The site on this archaeal MoaD/ThiS family protein posed a problem of mixed chemistry. Its strands carried mostly aliphatic side chains, while the loops around them combined further nonpolar groups with serines, asparagines and an aspartate. A helical minibinder had to cover that surface while leaving its polar groups with partners, whether protein or water. All the structures and outcomes described here were computed predictions, and none was measured in an experiment.

The target sequence was: MPRHRYMLIRILNNGVRTELEFDGPCSIESIIQKMGILPSTVLAIHNDSVVPYNAIVNEDIELELIIVSSGG

The binder started as: MKELLEIAEEVLSPEEMARVRRQFEGPSPTFARIIAGYEKAKNTSPEAVEQIMTGFFMVVLPEDSPETAEEKARAFMRIFRRRRAAAAQ

In silico complex, binder last:
């Protein structure tokens, strides 16, 4: 693979840890979608703060997803 | 927290508001996380506040559609912004 700055994104979702790698800057929404999750069903938490879906991530982070819709 | 409750009361019916107050009396873990998020975002990120309030309404009123929760969050945000503008003079 070409050498890029891979970002390691660690996700905690309902007690399950997942790790994703991205080739460059990405939105919170893109990360959630890559998990196969509808963004409207969760809130993304970083450093104990809610992060807007359109925020751009350009470094390694850890996110927690809080489920706000259990489906209907 | 008076701010959130005062604004929610303008958006919600008395029955819905009773459910909000009940959640504050015995918060679920998810509700507690939502409230903590509101407190952190309220002075720094209006987009985050709107997303938080959509989640708030989904948790408190799970029988509403996601679209209805979004409408209530937008109504909340109109009042929220109005109050902040008035306070800033």
């Amino acid at each position: 693979m070409p050498r890029h700055r891979y970002m390691l994104i660690r996700i905690l979702n309902n007690g399950v840890r997942t790790e994703l790698e991205f080739d460059g800057p990405c939105s919170i929404e893109s990360i959630i979608q890559k998990m196969g999750i509808l963004p409207s069903t969760v809130l993304a938490i970083h450093n104990d703060s809610v992060v807007p879906y359109n925020a751009i991530v350009n470094e390694d982070i850890e996110l927690e997803l809080i489920i706000v819709s259990s489906g209907g | 927290m008076k701010e959130l409750l005062e604004i929610a009361e303008e958006v919600l019916s008395p029955e819905e508001m009773a459910r909000v107050r009940r959640q504050f009396e015995g918060p679920s873990p998810t509700f507690a996380r939502i409230i903590a998020g509101y407190e952190k975002a309220k002075n720094t990120s209006p987009e985050a506040v709107e997303q938080i309030m959509t989640g708030f309404f989904m948790v408190v009123l799970p029988e509403d559609s996601p679209e209805t929760a979004e409408e209530k969050a937008r109504a909340f945000m109109r009042i929220f912004r109005r109050r902040r503008a008035a306070a800033a003079q």

In the starting model, the binder met the target through helices 3 and 4. From helix 3, R33 formed a salt bridge with target E64, I34 lay against target L43, and K40 touched target S49. Along helix 4, A48, Q51 and I52 engaged the target loop from V50 to Y53, while M58 and V59 rested on target V68.

For the T30L variant, the interface was predicted to bind about as well as the starting one. On helix 3, threonine had only grazed target I66, whereas leucine lay against target L43 and I66, and binder I34 picked up target V50. The added nonpolar contact brought no clear benefit, so the starting design remained the running best.

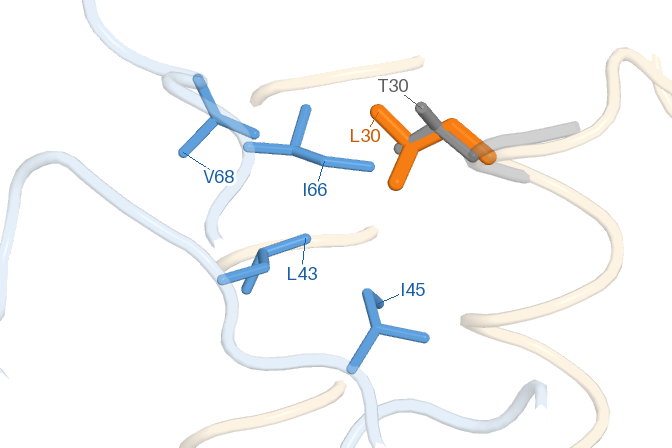
T30L near target L43, I45, I66 and V68, with the old binder laid onto the new pose, the old side chain gray, the new one orange and target residues blue. Here and below, any dashes link polar atoms that lie close in one sampled model; some don't hold up in repeat predictions, and the text doesn't count them.

The modelled grip of the variant combining G37L and M58I was tighter than before. Glycine on helix 3 had scarcely reached target V50, but leucine covered both I45 and V50. On helix 4, isoleucine kept methionine's contact with target V68 and gave up S69. Binder K40 also gained a hydrogen bond to the backbone of target N47, and binder A48 met target V50. Filling the space above glycine was a plausible explanation, although neither edit was tested alone. Both were carried forward.

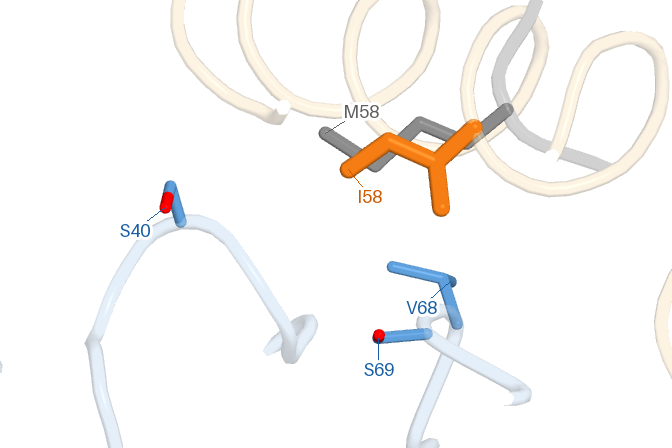
M58I with target S40, V68 and S69.

With E16Q, the binder was predicted to hold the target about as tightly as the running best. This helix 2 position made no persistent target contact as either the acid or the amide, so removing its charge presumably mattered little. E16 stayed.

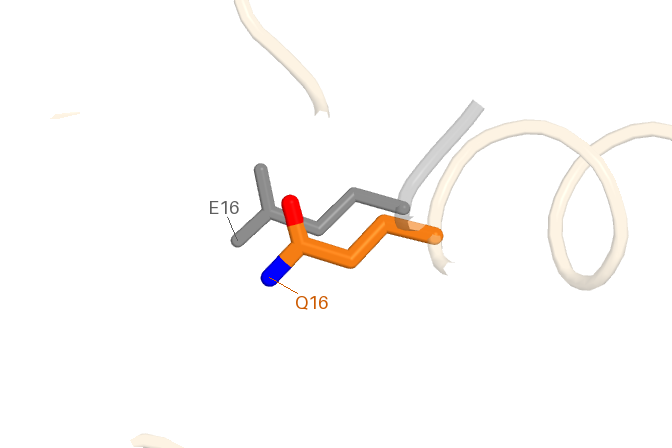
E16Q, with no target residue close enough to be drawn.

By the model's reckoning, the L37I variant was a weaker binder than the running best. Leucine had spanned target I45 and V50, but with isoleucine the complex could not be placed reliably. Because the two are isomers, shape was the likely issue: isoleucine branches next to the backbone and presents its bulk differently.

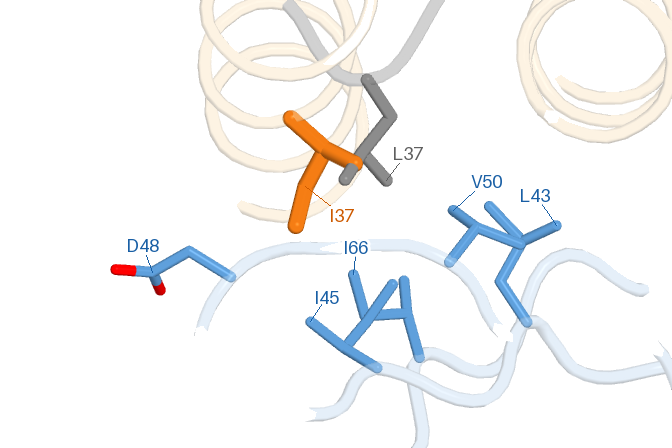
L37I with target L43, I45, D48, V50 and I66.

For T30L, now made alongside L37 and I58, the interface was predicted to bind better, and the edit was kept. The contacts did not explain why. Threonine and leucine both only brushed target I66 and I67, and binder V59 lost its packing against target V68. Leucine's greater preference for a helix may have helped, but the same edit had been neutral earlier, so any benefit seemed to depend on the surrounding sequence.

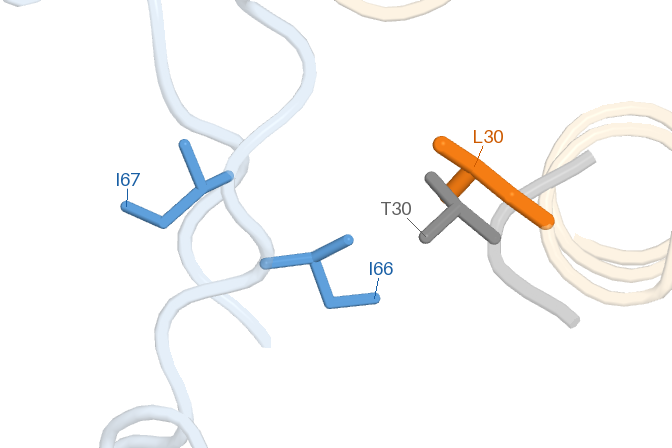
T30L with target I66 and I67.

The K40F variant's computed grip was looser than that of the running best. By this stage the lysine on helix 3 lay against target D48 and donated a hydrogen bond to its backbone. Phenylalanine, with no side-chain donor, settled against target S49 instead. Binder Q51 gained a hydrogen bond to the backbone of target V51, and binder V59 regained target V68, but these apparently did not make up for losing a positive donor beside an acidic residue.

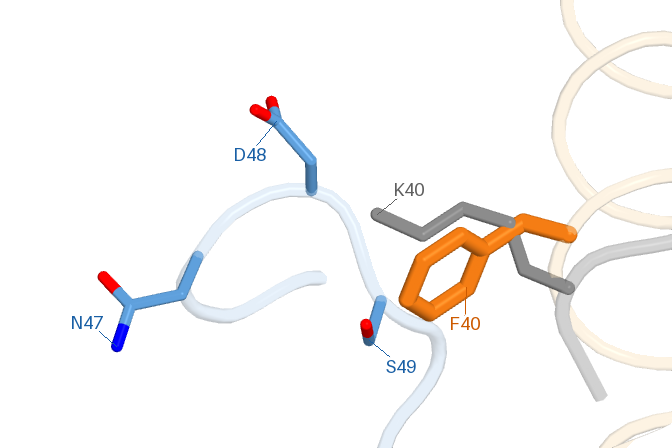
K40F with target N47, D48 and S49.

With S45Y, the binder was predicted to hold the target far less tightly. Serine, in the binder loop between helices 3 and 4, had made glancing contact with target P52, and tyrosine made equally slight contact with target S49. Those contacts hardly accounted for so large a loss. A serine just ahead of a helix often caps it, so the damage may have been to the binder's own structure.

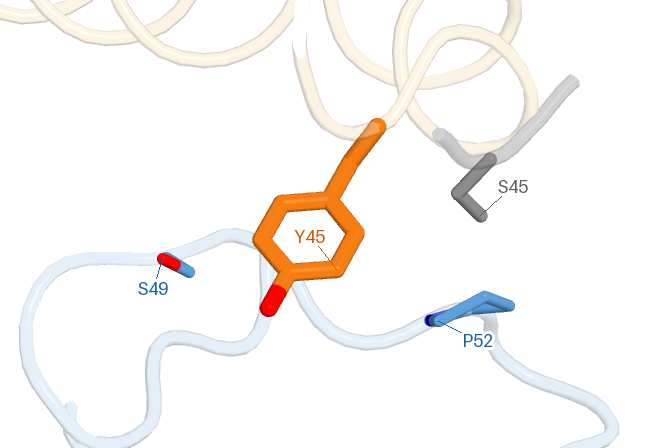
S45Y with target S49 and P52.

The model rated the R33M variant a weaker binder than the running best. Methionine preserved the contact from helix 3 to target I66, and binder V59 recovered target V68, but the salt bridge to target E64 was gone. This suggested that arginine's charged tip contributed something a flexible nonpolar chain could not supply.

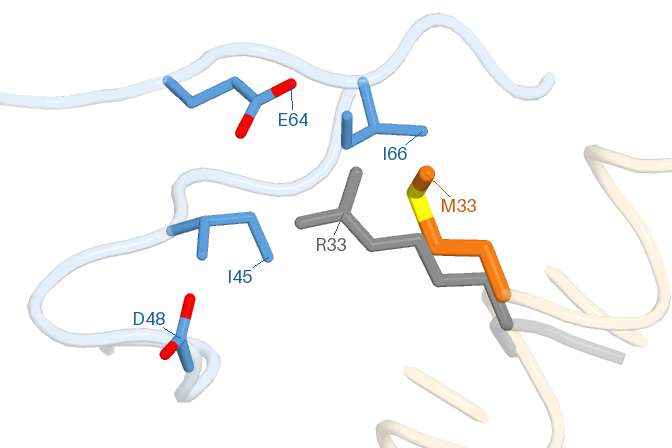
R33M with target I45, D48, E64 and I66.

For the L37K variant, predicted binding at the interface was far worse. Leucine's seat on target I45 and V50 gave way to a complex with no dependable arrangement. Lysine would have brought a charge onto a nonpolar patch, where shedding its water is costly. Taken with the isoleucine result, this implied that the position needed both the hydrophobicity and the shape of leucine.

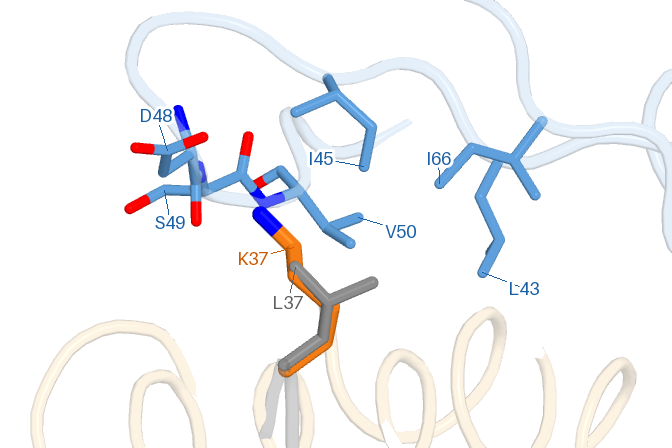
L37K, with the variant laid onto the earlier design's pose, beside target L43, I45, D48, S49, V50 and I66.

The R33N variant's predicted grip on the target was looser. Asparagine lost the salt bridge with target E64 and only skimmed target I66. Polarity alone seemed to be no substitute for arginine, probably because a short, neutral amide had neither the reach nor the charge.

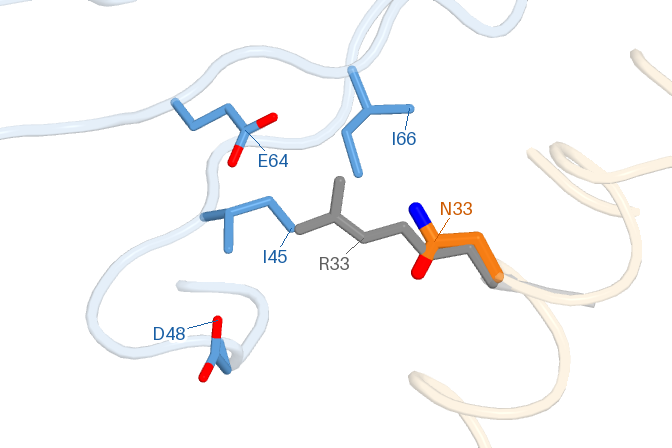
R33N with target I45, D48, E64 and I66.

With R33W and A48I together, the binder appeared in the model to bind less tightly. Tryptophan lay against target E64 and I66 but could not form the salt bridge. On helix 4, isoleucine kept alanine's contact with target V50 and added P52. Binder Q51 also gained a hydrogen bond to the backbone of target V51, and binder V59 met target V68. The missing charge pair fitted the other results at position 33, though the effect of A48I could not be separated.

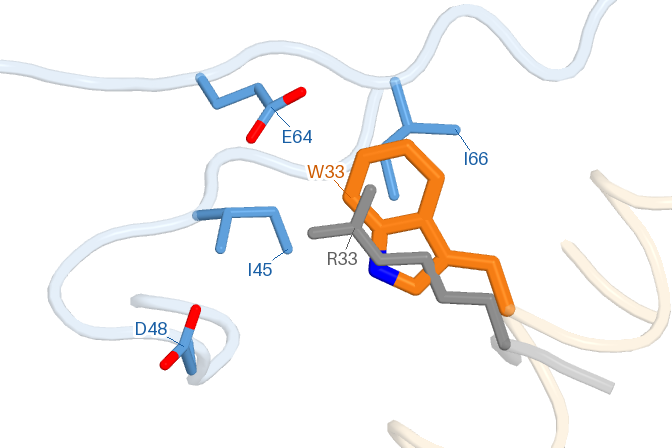
R33W with target I45, D48, E64 and I66.

By the model's estimate, the Q51I variant bound more weakly than the running best. Glutamine on helix 4 had rested against target P52 and Y53 and hydrogen-bonded to the Y53 backbone. Isoleucine contacted target V50 and P52 instead, while binder A48 lost V50 and binder V59 regained target V68. The edit probably traded a well-placed hydrogen bond for a surface that a neighbour had already covered.

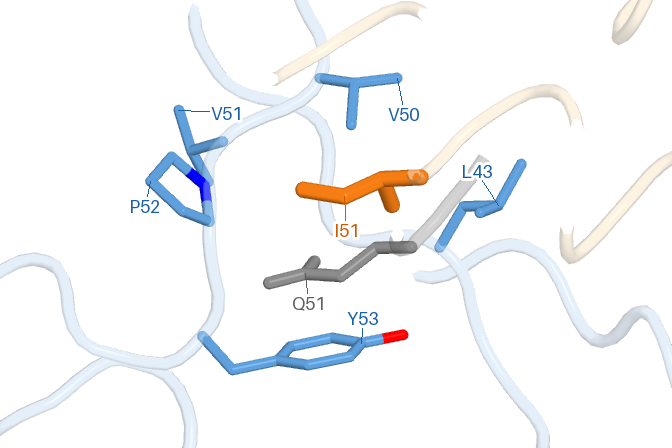
Q51I with target L43, V50, V51, P52 and Y53.

For the variant pairing Q51I with V59F, the interface was computed to bind worse. Isoleucine again exchanged target Y53 for V50, which binder A48 again lost. Farther along helix 4, valine had been only just in reach of target V68, whereas phenylalanine extended to target S70 and G71. That new contact was not enough to offset the loss seen with Q51I alone.

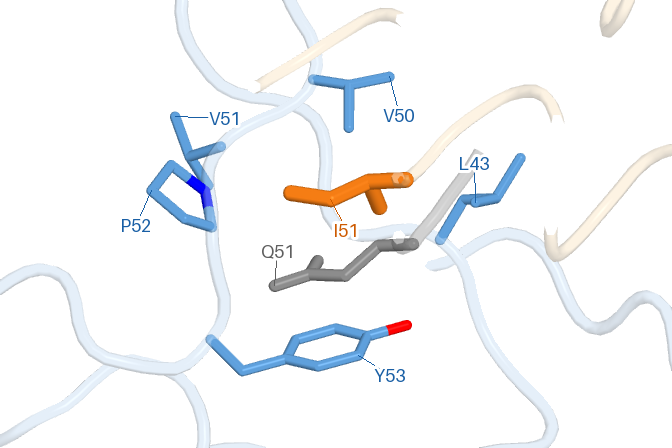
Q51I in the paired variant, with target L43, V50, V51, P52 and Y53.

The modelled grip of the variant carrying L30G and K40H was far looser than before. Leucine had lightly touched target I66 and I67, and lysine had bonded to the backbone of target D48, but the variant gave no trustworthy placement to compare. Glycine could have destabilized helix 3, and the shorter, mostly neutral histidine could have missed D48. Either edit, or both, might have been responsible.

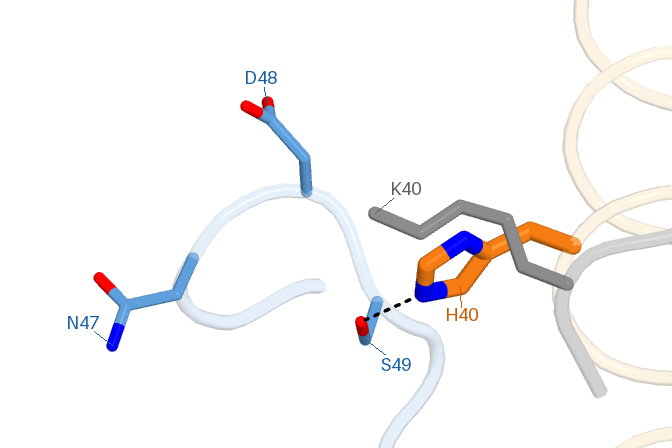
K40H with target N47, D48 and S49.

With I52F, the binder was expected to bind far less tightly. Isoleucine on helix 4 had sat against target V50, and with phenylalanine the model could not settle on a binding mode. Binder L37 and A48 shared that same valine, so there may have been no room for a rigid aromatic ring.

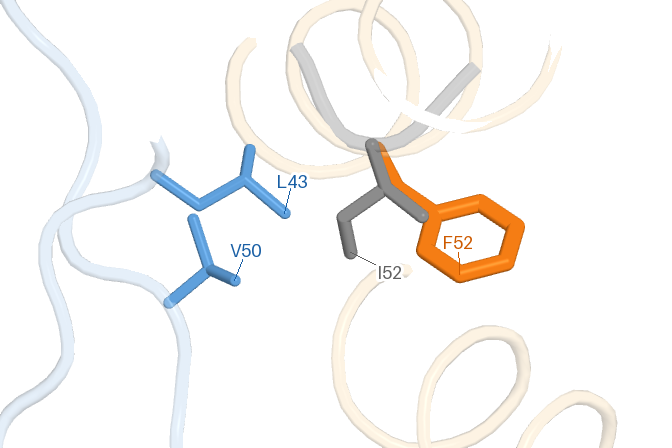
I52F, with the variant laid onto the earlier design's pose, beside target L43 and V50.

By the model's reckoning, the K40R variant was about as good a binder as the running best. Arginine reproduced lysine's contact with target D48 and the hydrogen bond to its backbone, and binder V59 regained target V68. In contrast to phenylalanine, either long, positive donor seemed to serve. K40 was retained.

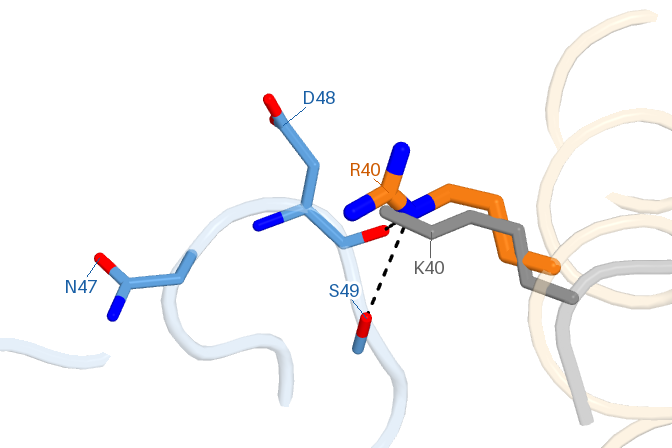
K40R with target N47, D48 and S49.

For the G55V variant, the interface was predicted to bind far better. Glycine on helix 4 had offered target V68 almost nothing, whereas valine nestled against both L43 and V68. Its neighbours also engaged more fully, with binder I52 reaching target L43 and binder I58 reaching target T41 and S70. Valine most likely filled a hollow over nonpolar target surface, and replacing glycine may also have steadied the helix. This variant became the running best.

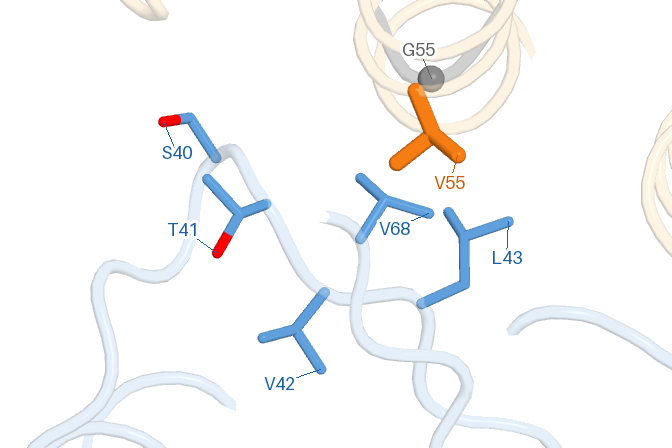
G55V with target S40, T41, V42, L43 and V68.

With M1P and L61N, the binder was predicted to bind more tightly, and both edits were kept. Both sat in binder loops, one at the N terminus and one just after helix 4, and neither had lasting target contact before or after. The contacts therefore left the gain unexplained. An effect on loop conformation was possible, but it could not be assigned to either edit.

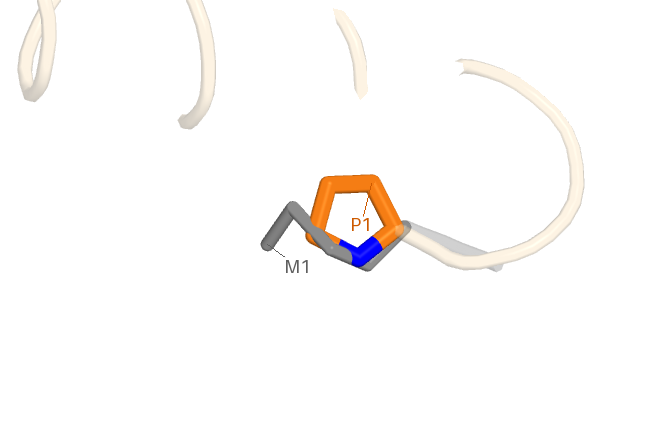
M1P, with no target residue close enough to be drawn.

That variant was the best overall, and it was predicted to bind far better than the starting design. It carried M1P, T30L, G37L, G55V, M58I and L61N, giving the sequence: PKELLEIAEEVLSPEEMARVRRQFEGPSPLFARIIALYEKAKNTSPEAVEQIMTVFFIVVNPEDSPETAEEKARAFMRIFRRRRAAAAQ

Its interface was modelled with confidence. Helices 3 and 4 covered target L43, I45, V50 and V68, with polar contacts to target E64, D48 and Y53 around them. Binder E47 also hydrogen-bonded to target N54, and binder T54 touched target S40. Beyond helix 4, the backbones of binder P62, E63 and D64 formed hydrogen bonds with target G71, G72 and S70, respectively. From helix 5, P66 lay against target L38, T41 and S70, and E70 hydrogen-bonded to target S40.

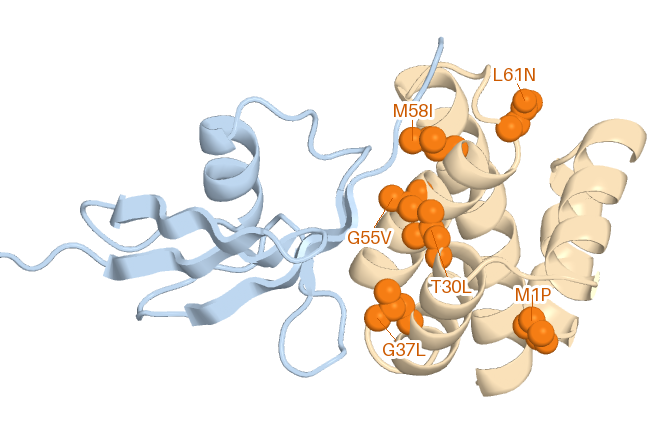
The whole final complex, with the target pale blue, the binder pale orange and side chains that differ from the start shown as orange spheres.

For this target, the predictions favored a closely fitted aliphatic centre: leucine at binder position 37 over target I45 and V50, isoleucine at 52 over target L43 and V50, and valine at 55 over target L43 and V68, with binder I58 and V59 alongside. Around that centre they favored long polar side chains: arginine at 33 to pair with target E64, lysine or arginine at 40 for the backbone of target D48, and glutamine at 51 for the backbone of target Y53. Leucine at binder position 30 helped only in the later background. They disfavored a charge or an early branch at binder position 37, an aromatic ring at 52 or in place of the loop serine at 45, and any exchange of those polar anchors for nonpolar contact.